# Fitting an antibody Fv to a ChsH2 OB-fold protein

The site on this target, a ChsH2 C-terminal OB-fold domain-containing protein from Alphaproteobacteria, poses a problem of mixed chemistry. Its strands carry both greasy and polar side chains, with charged residues nearby, and a binder has to compensate for the water it strips from any polar group.

Target: MHPEQDYLAFLTEGRFMLQRAQGSGTYVFHPRVAAPGTGESDLEWVEASGDGVVYSTTVVRNKPPAEDYNVALIDLAEGVRMMGRVVGMDPAAVAIGMKVKAQVGEIDGKPAVLFTRVGA

Starting Fv: VH: QVQLVQSGAEVKKPGASVKVSCKASGYTFAKNFINWVRQAPGQGLEWMGWIFPALGFANYAQKVQGRVTMTADTSTSTAYMDLRSLRSDDTAVYYCARIINFIKNEDDYDMDVWGQGTTVTVSS VL: DIVMTQTPLSLSVTPGQPASISCKSSQSLSFFGFPPQYYWYLQKPGQPPQLLIYEVSNRFSGVPDRFSGSGSGTDFTLKISRVEAEDVGIYYCMQLSYSSGTFGQGTKVEIK

Co-folded model of the target and the binder:
């Protein structure tokens, strides 16, 4: 079992997948061989809804030519929290409680999950 | 001058907890990871986790998951590592460190700075 | 978790001669747009680790140019072009990513 490689392979296919413990139904992130609290090893891959809410947010400032970007904690609808990047808007305008949607994109030519603002 | 200053040595019994503090000065504490690393006597370095203070977000090594909590107080620029259910094999020097990382910002001085270490002895 | 494997674990070097330490990562993955970072540290007795190399090949400020790092994928090398007495200590490679951090086992370098 190669959970990190499997996750990247899914992203390369344009798929955002989460693991779920089959016994408890609890979702797990980041990719692992066993659930971190319970030790459950029966983890299955499940397609994520992509729905999330910004829990906390900050701006990483860069010197030109590099651009400033957002770094946030996103509470996914599945009950897991992940660090992510909200794109498609002013990084400083990202706010706690903002609804976001995941999409598979790229950072520095490598597949990554990115989040965009969703209307109310 | 960039510094990380840690709390003093601790002697604990098995089953107790220890909370080590790490006070930062001379850089933007909130937007830089603080890593915790320990070293048992005569052994190599073991990464325990990091915290990103501005987001209140921590990630822990699998070996200590469930027994460790890392927190930060941005108003005092102090990081904390709380290790619970101590065992004799938790005897180590515990370091906090600001390590050059993959997230940069304009307040980042590209510094690698380690605390002086905190000796925690767990004995029955 | 990612495993970092160092070779050799011990190295005895004549002063002025070169030394080379290898480190192999079990994986090389980028999560969440945050690629793993690779480091070399030197630890002298009774001291915290000191950074030598970051991002595979960048010498940290104040590190002598006799130290160099190289590598790609999962294979990384630290070279010391001419070992001096002050270079004695334990060298660690380290990987740090969004999801994990791992040190190699360490390589003790001593003068013979």
């Amino acid at each position: 079992m190669h959970p990190e490689q499997d996750y990247l392979a899914f992203l390369t296919e344009g798929r955002f997948m989460l693991q779920r413990a089959q016994g408890s139904g609890t979702y797990v992130f980041h990719p692992r061989v066993a659930a971190p609290g319970t030790g459950e090893s029966d983890l299955e891959w499940v397609e994520a809804s992509g729905d999330g809410v910004v829990y906390s947010t900050t701006v990483v400032r860069n010197k030109p030519p590099a651009e400033d970007y957002n770094v946030a904690l996103i509470d996914l609808a599945e009950g897991v929290r992940m660090m992510g990047r909200v794109v498609g808007m002013d990084p400083a305008a990202v706010a706690i409680g903002m609804k976001v949607k995941a999409q598979v994109g790229e950072i520095d030519g490598k597949p990554a999950v990115l989040f965009t603002r969703v209307g109310a | 001058q960039v510094q990380l200053v840690q709390s003093g040595a601790e002697v604990k019994k098995p089953g107790a907890s220890v909370k080590v503090s790490c006070k930062a000065s001379g850089y933007t504490f909130a937007k830089n990871f603080i890593n915790w690393v320990r070293q048992a006597p005569g052994q190599g370095l073991e990464w325990m986790g990091w915290i990103f203070p501005a987001l209140g977000f921590a990630n822990y090594a699998q070996k200590v998951q469930g027994r460790v909590t890392m927190t930060a107080d941005t108003s005092t620029s102090t990081a904390y590592m709380d290790l619970r259910s101590l065992r004799s094999d938790d005897t180590a020097v515990y370091y906090c460190a600001r390590i050059i990382n993959f997230i940069k910002n304009e307040d980042d001085y590209d510094m690698d700075v380690w605390g002086q270490g905190t000796t925690v002895t767990v004995s029955s | 978790d990612i495993v970092m494997t160092q070779t050799p674990l011990s190295l005895s070097v004549t002063p002025g001669q070169p030394a080379s330490i290898s480190c192999k990562s079990s994986q090389s993955l980028s999560f969440f747009g945050f690629p793993p970072q690779y480091y070399w540290y030197l630890q002298k007795p009774g001291q915290p680790p000191q950074l030598l190399i970051y991002e595979v090949s960048n010498r940290f400020s104040g590190v002598p140019d006799r130290f160099s790092g190289s590598g790609s994928g999962t294979d990384f090398t630290l070279k010391i072009s001419r070992v001096e007495a002050e270079d004695v200590g334990i060298y660690y490679c380290m990987q740090l990513s969004y999801s994990s951090g791992t040190f190699g086992q360490g390589t003790k370098v001593e003068i013979k």

All structures and outcomes here are computed predictions, untested by experiment. Binder residues carry H: (heavy) or L: (light), target residues have no prefix, and numbering is sequential along each chain. Each round is compared with the template, the best design so far.

## Round 1: L:F31Y

L:Phe31 in CDR-L1 has no assignable contacts, because the starting Fv cannot be placed reliably. Should L:F31Y be adopted, the target is predicted to be held about equally tightly. The placement remains uncertain with the added hydroxyl, and the template stays.

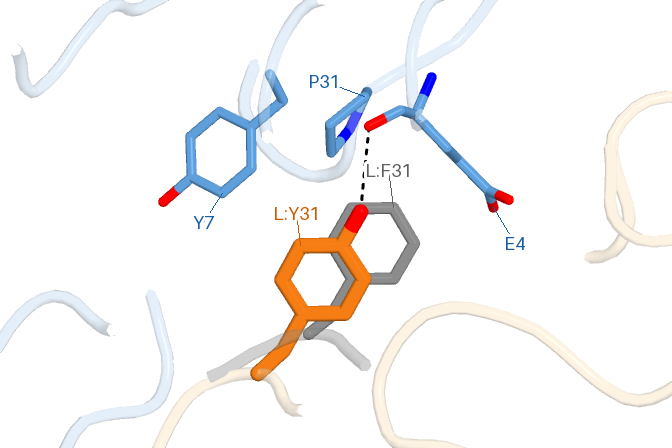
L:F31Y near Glu4, Tyr7 and Pro31, with the old side chain gray, the new one orange and target residues blue. These views use one predicted model apiece and draw its polar contacts as dashes; a bond that most other predictions lack is treated as absent in the text.

## Round 2: L:L29V, L:F32G, L:G33L

These CDR-L1 positions also start without dependable contacts. With L:L29V, L:F32G and L:G33L, the binder is expected to bind more avidly, and this becomes the template.

L:Val29 now rests on Glu4, L:Gly32 grazes Ile107, Pro111 and Ala112, and L:Leu33 lies against Met83, Gly84 and Ile107. Shifting the bulk along the loop may bring it onto a hydrophobic patch, though this round cannot separate the mutations.

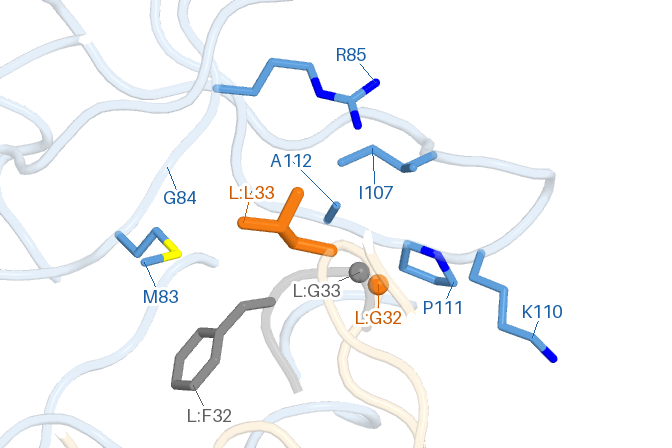
L:F32G and L:G33L near Met83, Gly84 and Ile107, with the old binder laid onto the new pose.

## Round 3: H:L55I

H:Leu55 in CDR-H2 spans Ser56 to Thr58 and Val71 to Leu73. The predicted verdict on H:L55I is detrimental. The Fv no longer docks convincingly, perhaps because branching next to the backbone fits these strands poorly, despite similar hydrophobicity.

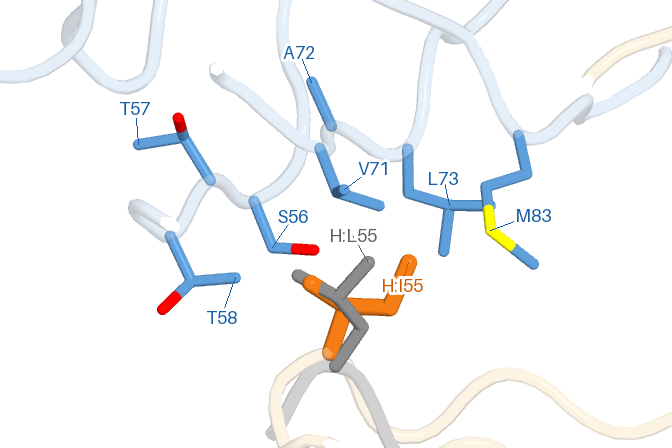
H:L55I near Thr58, Val71 and Leu73.

## Round 4: H:F33Y, H:A54E, L:G32Y

H:Phe33 in CDR-H1 brushes Met83, H:Ala54 in CDR-H2 sits on Thr58, and L:Gly32 skims Ile107, Pro111 and Ala112. Should H:F33Y, H:A54E and L:G32Y be adopted, the predicted hold is far weaker. No reliable placement survives. Crowding where the small residues sat is plausible, but no single mutation can be blamed.

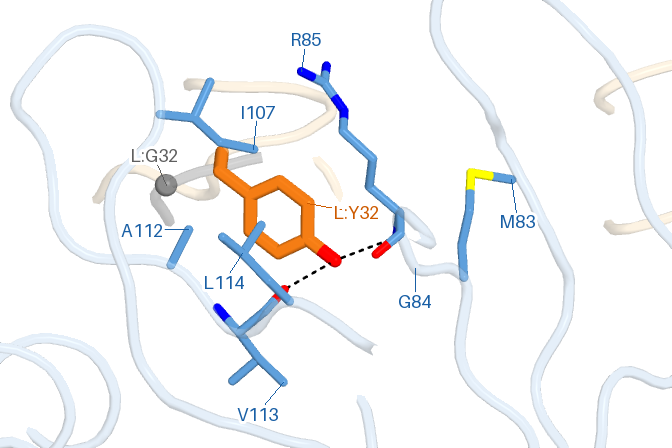
L:G32Y near Met83, Ile107 and Ala112.

## Round 5: H:M111E

H:Met111 in CDR-H3 makes no lasting target contact. With H:M111E, modelling suggests more avid binding, so the mutation joins the template.

The glutamate makes no lasting contact either. Elsewhere, H:Lys31 gains packing on Thr58 while L:Tyr98 loses it on His30. The effect may be indirect, through loop conformation, but the contacts do not explain it.

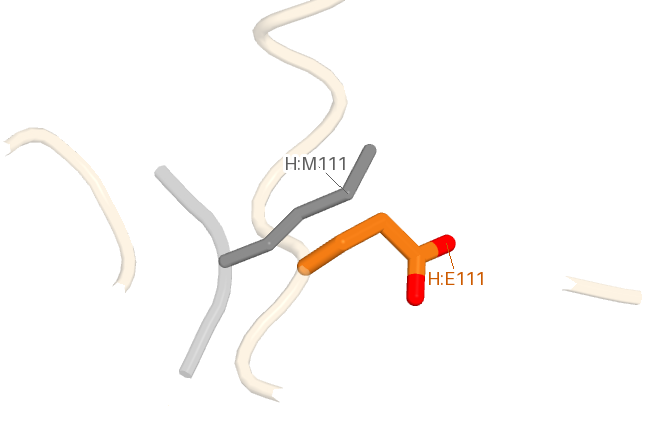
H:M111E, with no target residue close enough to draw.

## Round 6: L:Y98W

L:Tyr98 in CDR-L3 lies against Phe29 and Met83 and hydrogen-bonds to the Met83 backbone. For L:Y98W, the computed verdict is strongly detrimental.

Tryptophan touches His30 and Met83 and hydrogen-bonds to His30, but gives up Phe29 and the backbone bond. The bonds from H:Lys31 to Thr58 and H:Gln65 to Arg32 also go. The indole probably cannot put a donor where the tyrosine hydroxyl sits.

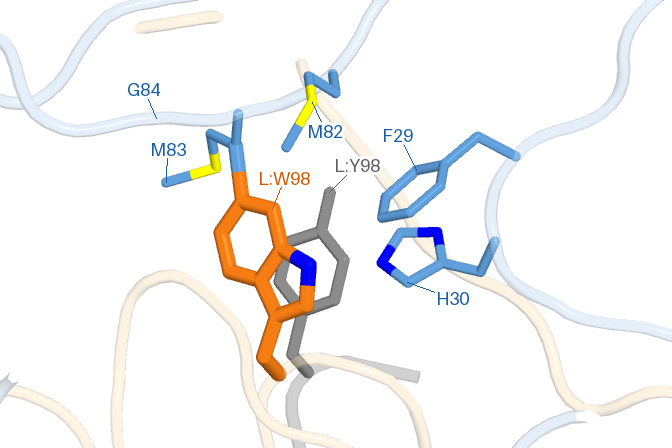
L:Y98W near Phe29, His30 and Met83.

## Round 7: H:N59Q

H:Asn59 in CDR-H2 hydrogen-bonds to His30. Should H:N59Q be adopted, the target is expected to be held more weakly.

Glutamine keeps that bond, and some packing appears elsewhere, but H:Lys31 leaves Thr58 and the H:Lys104 backbone releases Tyr69. Accommodating the extra methylene may nudge the heavy chain out of position.

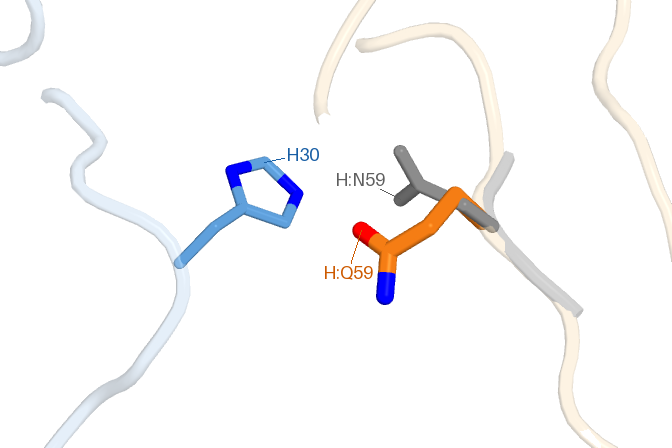
H:N59Q beside His30.

## Round 8: H:A54Y, H:N59Q, H:Y109D

H:Ala54 touches Thr58, H:Asn59 bonds to His30, and H:Tyr109 in CDR-H3 just reaches Lys63. With H:A54Y, H:N59Q and H:Y109D, the binder is predicted to bind far less avidly. Its position becomes uncertain. The loss exceeds that from H:N59Q alone, suggesting that the added ring, the new charge or both contribute.

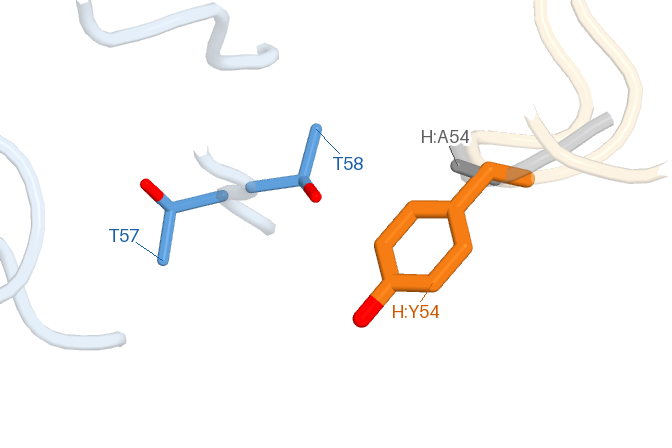
H:A54Y near Thr57 and Thr58.

## Round 9: H:I103R

H:Ile103 in CDR-H3 lightly touches Val60 and Tyr69. The modelled verdict on H:I103R is severely detrimental. There is no trustworthy complex to inspect, but a long, charged side chain probably suits these largely nonpolar neighbours badly.

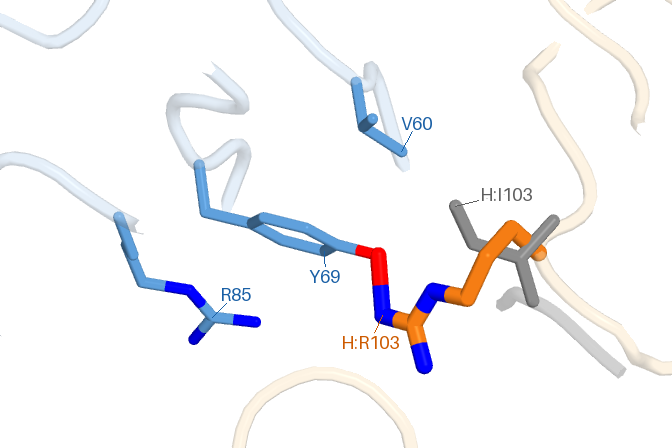
H:I103R near Val60, Tyr69 and Arg85.

## Round 10: L:L33G

In the current template, L:Leu33 contacts Val71, Met83 and Arg85. Should the reversion L:L33G be adopted, the computed grip is far weaker.

Glycine only skims Arg85, Ile107, Pro111 and Ala112, and heavy-chain hydrogen bonds to Thr58 and Tyr69 disappear. This isolates one mutation from round 2 and suggests that leucine's nonpolar bulk helps seat the whole Fv.

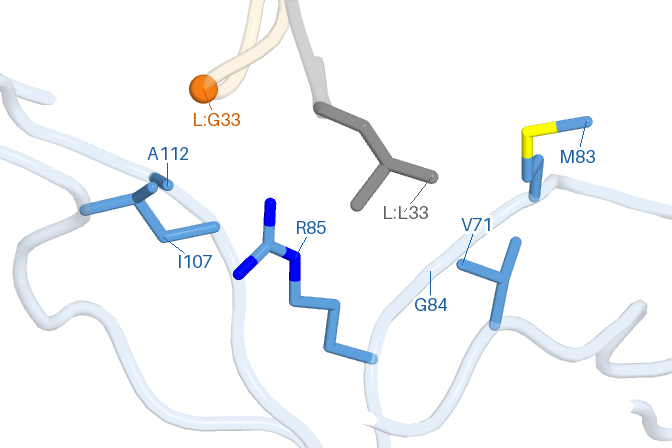
L:L33G near Val71, Met83 and Arg85.

## Round 11: H:F57Y, L:S30D, L:N58K

H:Phe57 in CDR-H2 covers Leu73 and Met83, L:Ser30 in CDR-L1 brushes Leu8, and L:Asn58 in CDR-L2 has no persistent contact. With H:F57Y, L:S30D and L:N58K, much less avid binding is expected. The docking becomes unreliable. A hydroxyl or carboxylate beside greasy residues could be responsible, but the effects are entangled.

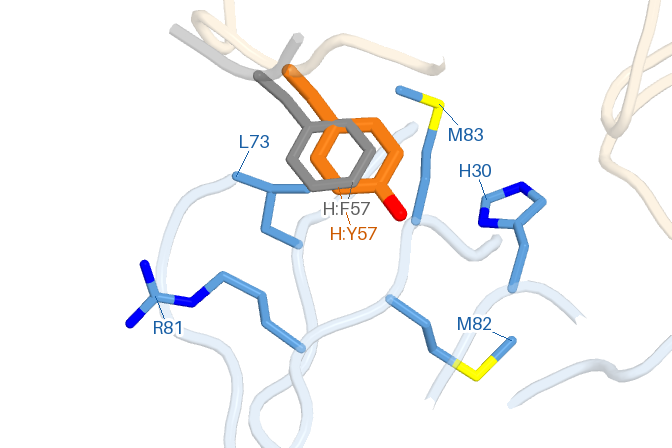
H:F57Y near Leu73, Arg81 and Met83.

## Round 12: H:K31R, L:S30I, L:S99V

H:Lys31 in CDR-H1 hydrogen-bonds to Thr58 and the Val59 backbone, L:Ser30 grazes Leu8, and L:Ser99 in CDR-L3 rests on His30. For H:K31R, L:S30I and L:S99V together, the predicted verdict is strongly detrimental.

The arginine only brushes Val59 and Arg61, the isoleucine meets Glu4, Tyr7 and Pro31, and the valine stays on His30. H:Glu106 loses its backbone bond to Arg61. The lost hydrogen bonds may outweigh the added packing, though no mutation is tested alone.

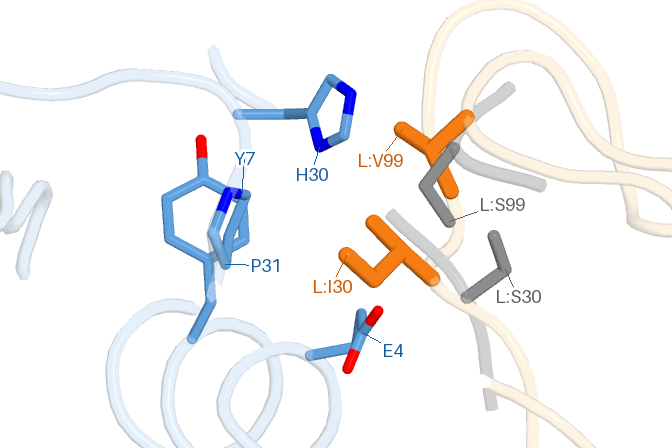
L:S30I and L:S99V near Glu4, Tyr7, His30 and Pro31.

## Round 13: H:N101G

H:Asn101 in CDR-H3 has no stable partner on the target. Should H:N101G be adopted, the target is predicted to be held far more tightly, and the template takes this mutation.

Glycine has no partner either. However, H:Trp50 now meets Met83, L:Gln27 hydrogen-bonds to Glu4 and L:Tyr98 regains His30, while L:Leu33 leaves Val71. Removing the side chain may relieve crowding or allow a backbone turn that lets neighbouring loops settle.

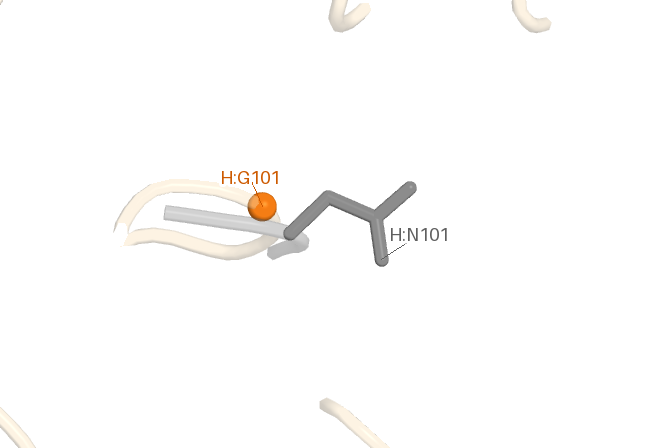
H:N101G, with no target residue near enough to show.

## Round 14: H:E106D

H:Glu106 in CDR-H3 pairs backbone to backbone with Arg61 and lies against Arg61 and Asn62. With H:E106D, the modelled binder binds less avidly. Aspartate keeps those contacts and adds Lys63, so the contacts do not account for the loss.

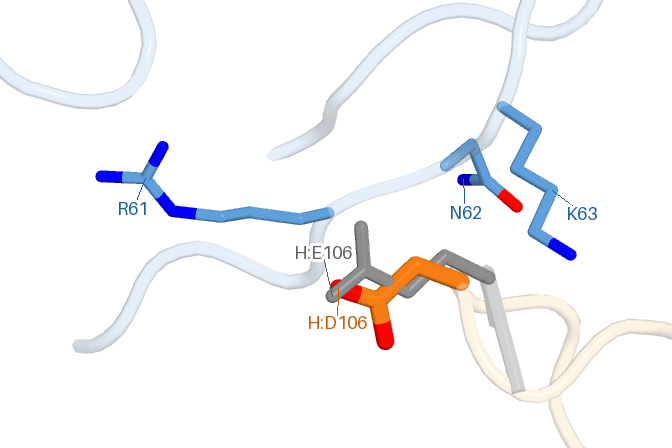
H:E106D near Arg61, Asn62 and Lys63.

## Round 15: L:F34G

L:Phe34 in CDR-L1 leans on Met83. The computed verdict on L:F34G is heavily detrimental.

Glycine merely grazes Arg85 and Ile107. Nearby binder residues pick up Pro31 and Asp108, but H:Ala54 leaves Thr58 and L:Gln27 loses its Glu4 bond. Aromatic rings pack well against methionine, and losing this one probably lets the interface shift.

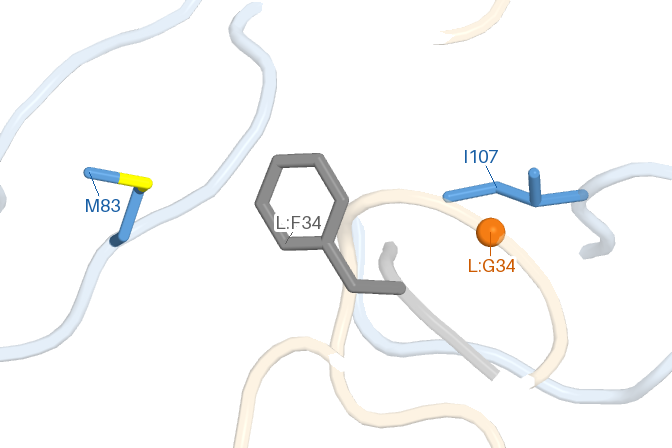
L:F34G near Met83 and Ile107.

## Round 16: L:L33Q

L:Leu33 now touches Met83, Gly84, Arg85 and Ile107. Should L:L33Q be adopted, a far weaker hold is predicted.

Glutamine keeps all but Met83, and the H:Lys104 bond to Tyr69 goes. Together with the glycine result, this suggests that the position needs both bulk and hydrophobicity.

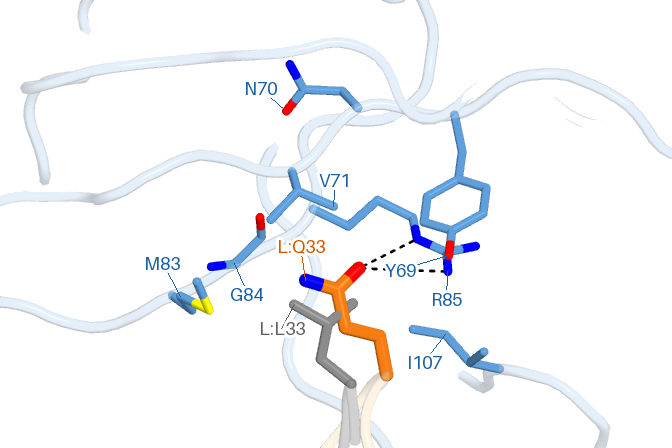
L:L33Q near Met83, Gly84, Arg85 and Ile107.

## Round 17: L:Y98F

L:Tyr98 contacts Phe29, His30 and Met83 and still bonds to the Met83 backbone. With L:Y98F, the binder is expected to bind far less avidly.

Phenylalanine retains only the Met83 packing, and H:Trp50 comes off that residue. As with tryptophan, the likely cause is the missing hydroxyl, whose hydrogen bond appears to position the ring.

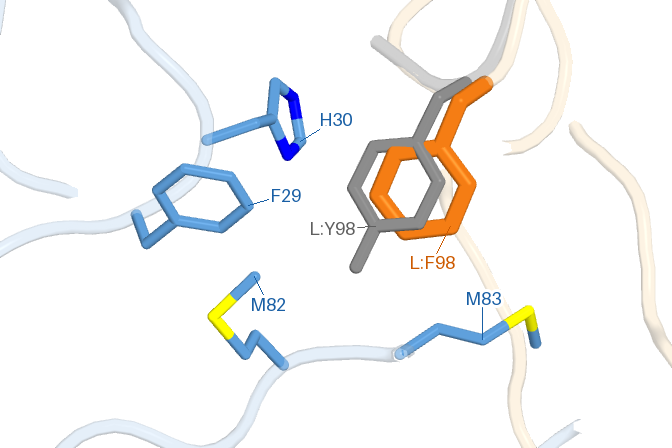
L:Y98F near Phe29, His30 and Met83.

## The resulting design

The best design comes from round 13 and carries L:L29V, L:F32G, L:G33L, H:M111E and H:N101G. It is predicted to bind far better than the start, with a confidently modelled interface.

Final Fv: VH: QVQLVQSGAEVKKPGASVKVSCKASGYTFAKNFINWVRQAPGQGLEWMGWIFPALGFANYAQKVQGRVTMTADTSTSTAYMDLRSLRSDDTAVYYCARIIGFIKNEDDYDEDVWGQGTTVTVSS VL: DIVMTQTPLSLSVTPGQPASISCKSSQSVSFGLFPPQYYWYLQKPGQPPQLLIYEVSNRFSGVPDRFSGSGSGTDFTLKISRVEAEDVGIYYCMQLSYSSGTFGQGTKVEIK

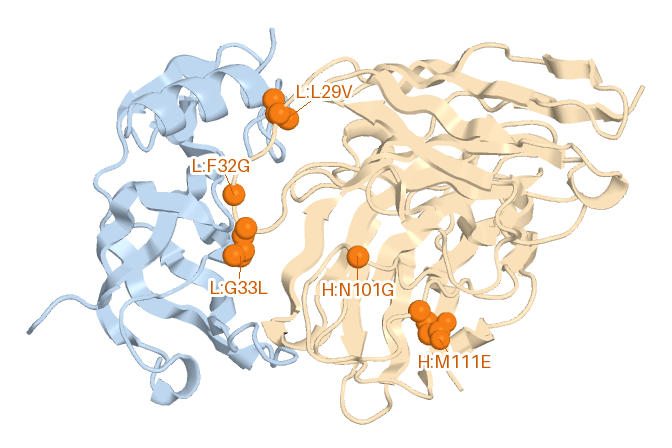
The whole final complex, target pale blue and binder pale orange, with side chains that differ from the start as orange spheres.

## What this target wants

The predictions favor a hydrophobic cover over Met83, built from L:Leu33 and the rings of L:Phe34, H:Trp50, H:Phe52 and H:Phe57. They also favor L:Tyr98, which combines a ring with a bond to the Met83 backbone, and leucine over isoleucine at H:55.

Around this core, the preferred design makes hydrogen bonds from H:Lys31 to Thr58 and Val59, from H:Asn59 to His30, and from the CDR-H3 backbone to Arg61 and Tyr69. H:Gly101 and H:Glu111 seem to help indirectly.

The predictions argue against shrinking L:33 or L:34 to glycine, making L:33 polar, losing the L:98 hydroxyl, putting arginine at H:103, lengthening H:Asn59 or shortening H:Glu106. Keeping H:54 and L:32 small also looks prudent, though that evidence comes only from combined mutations.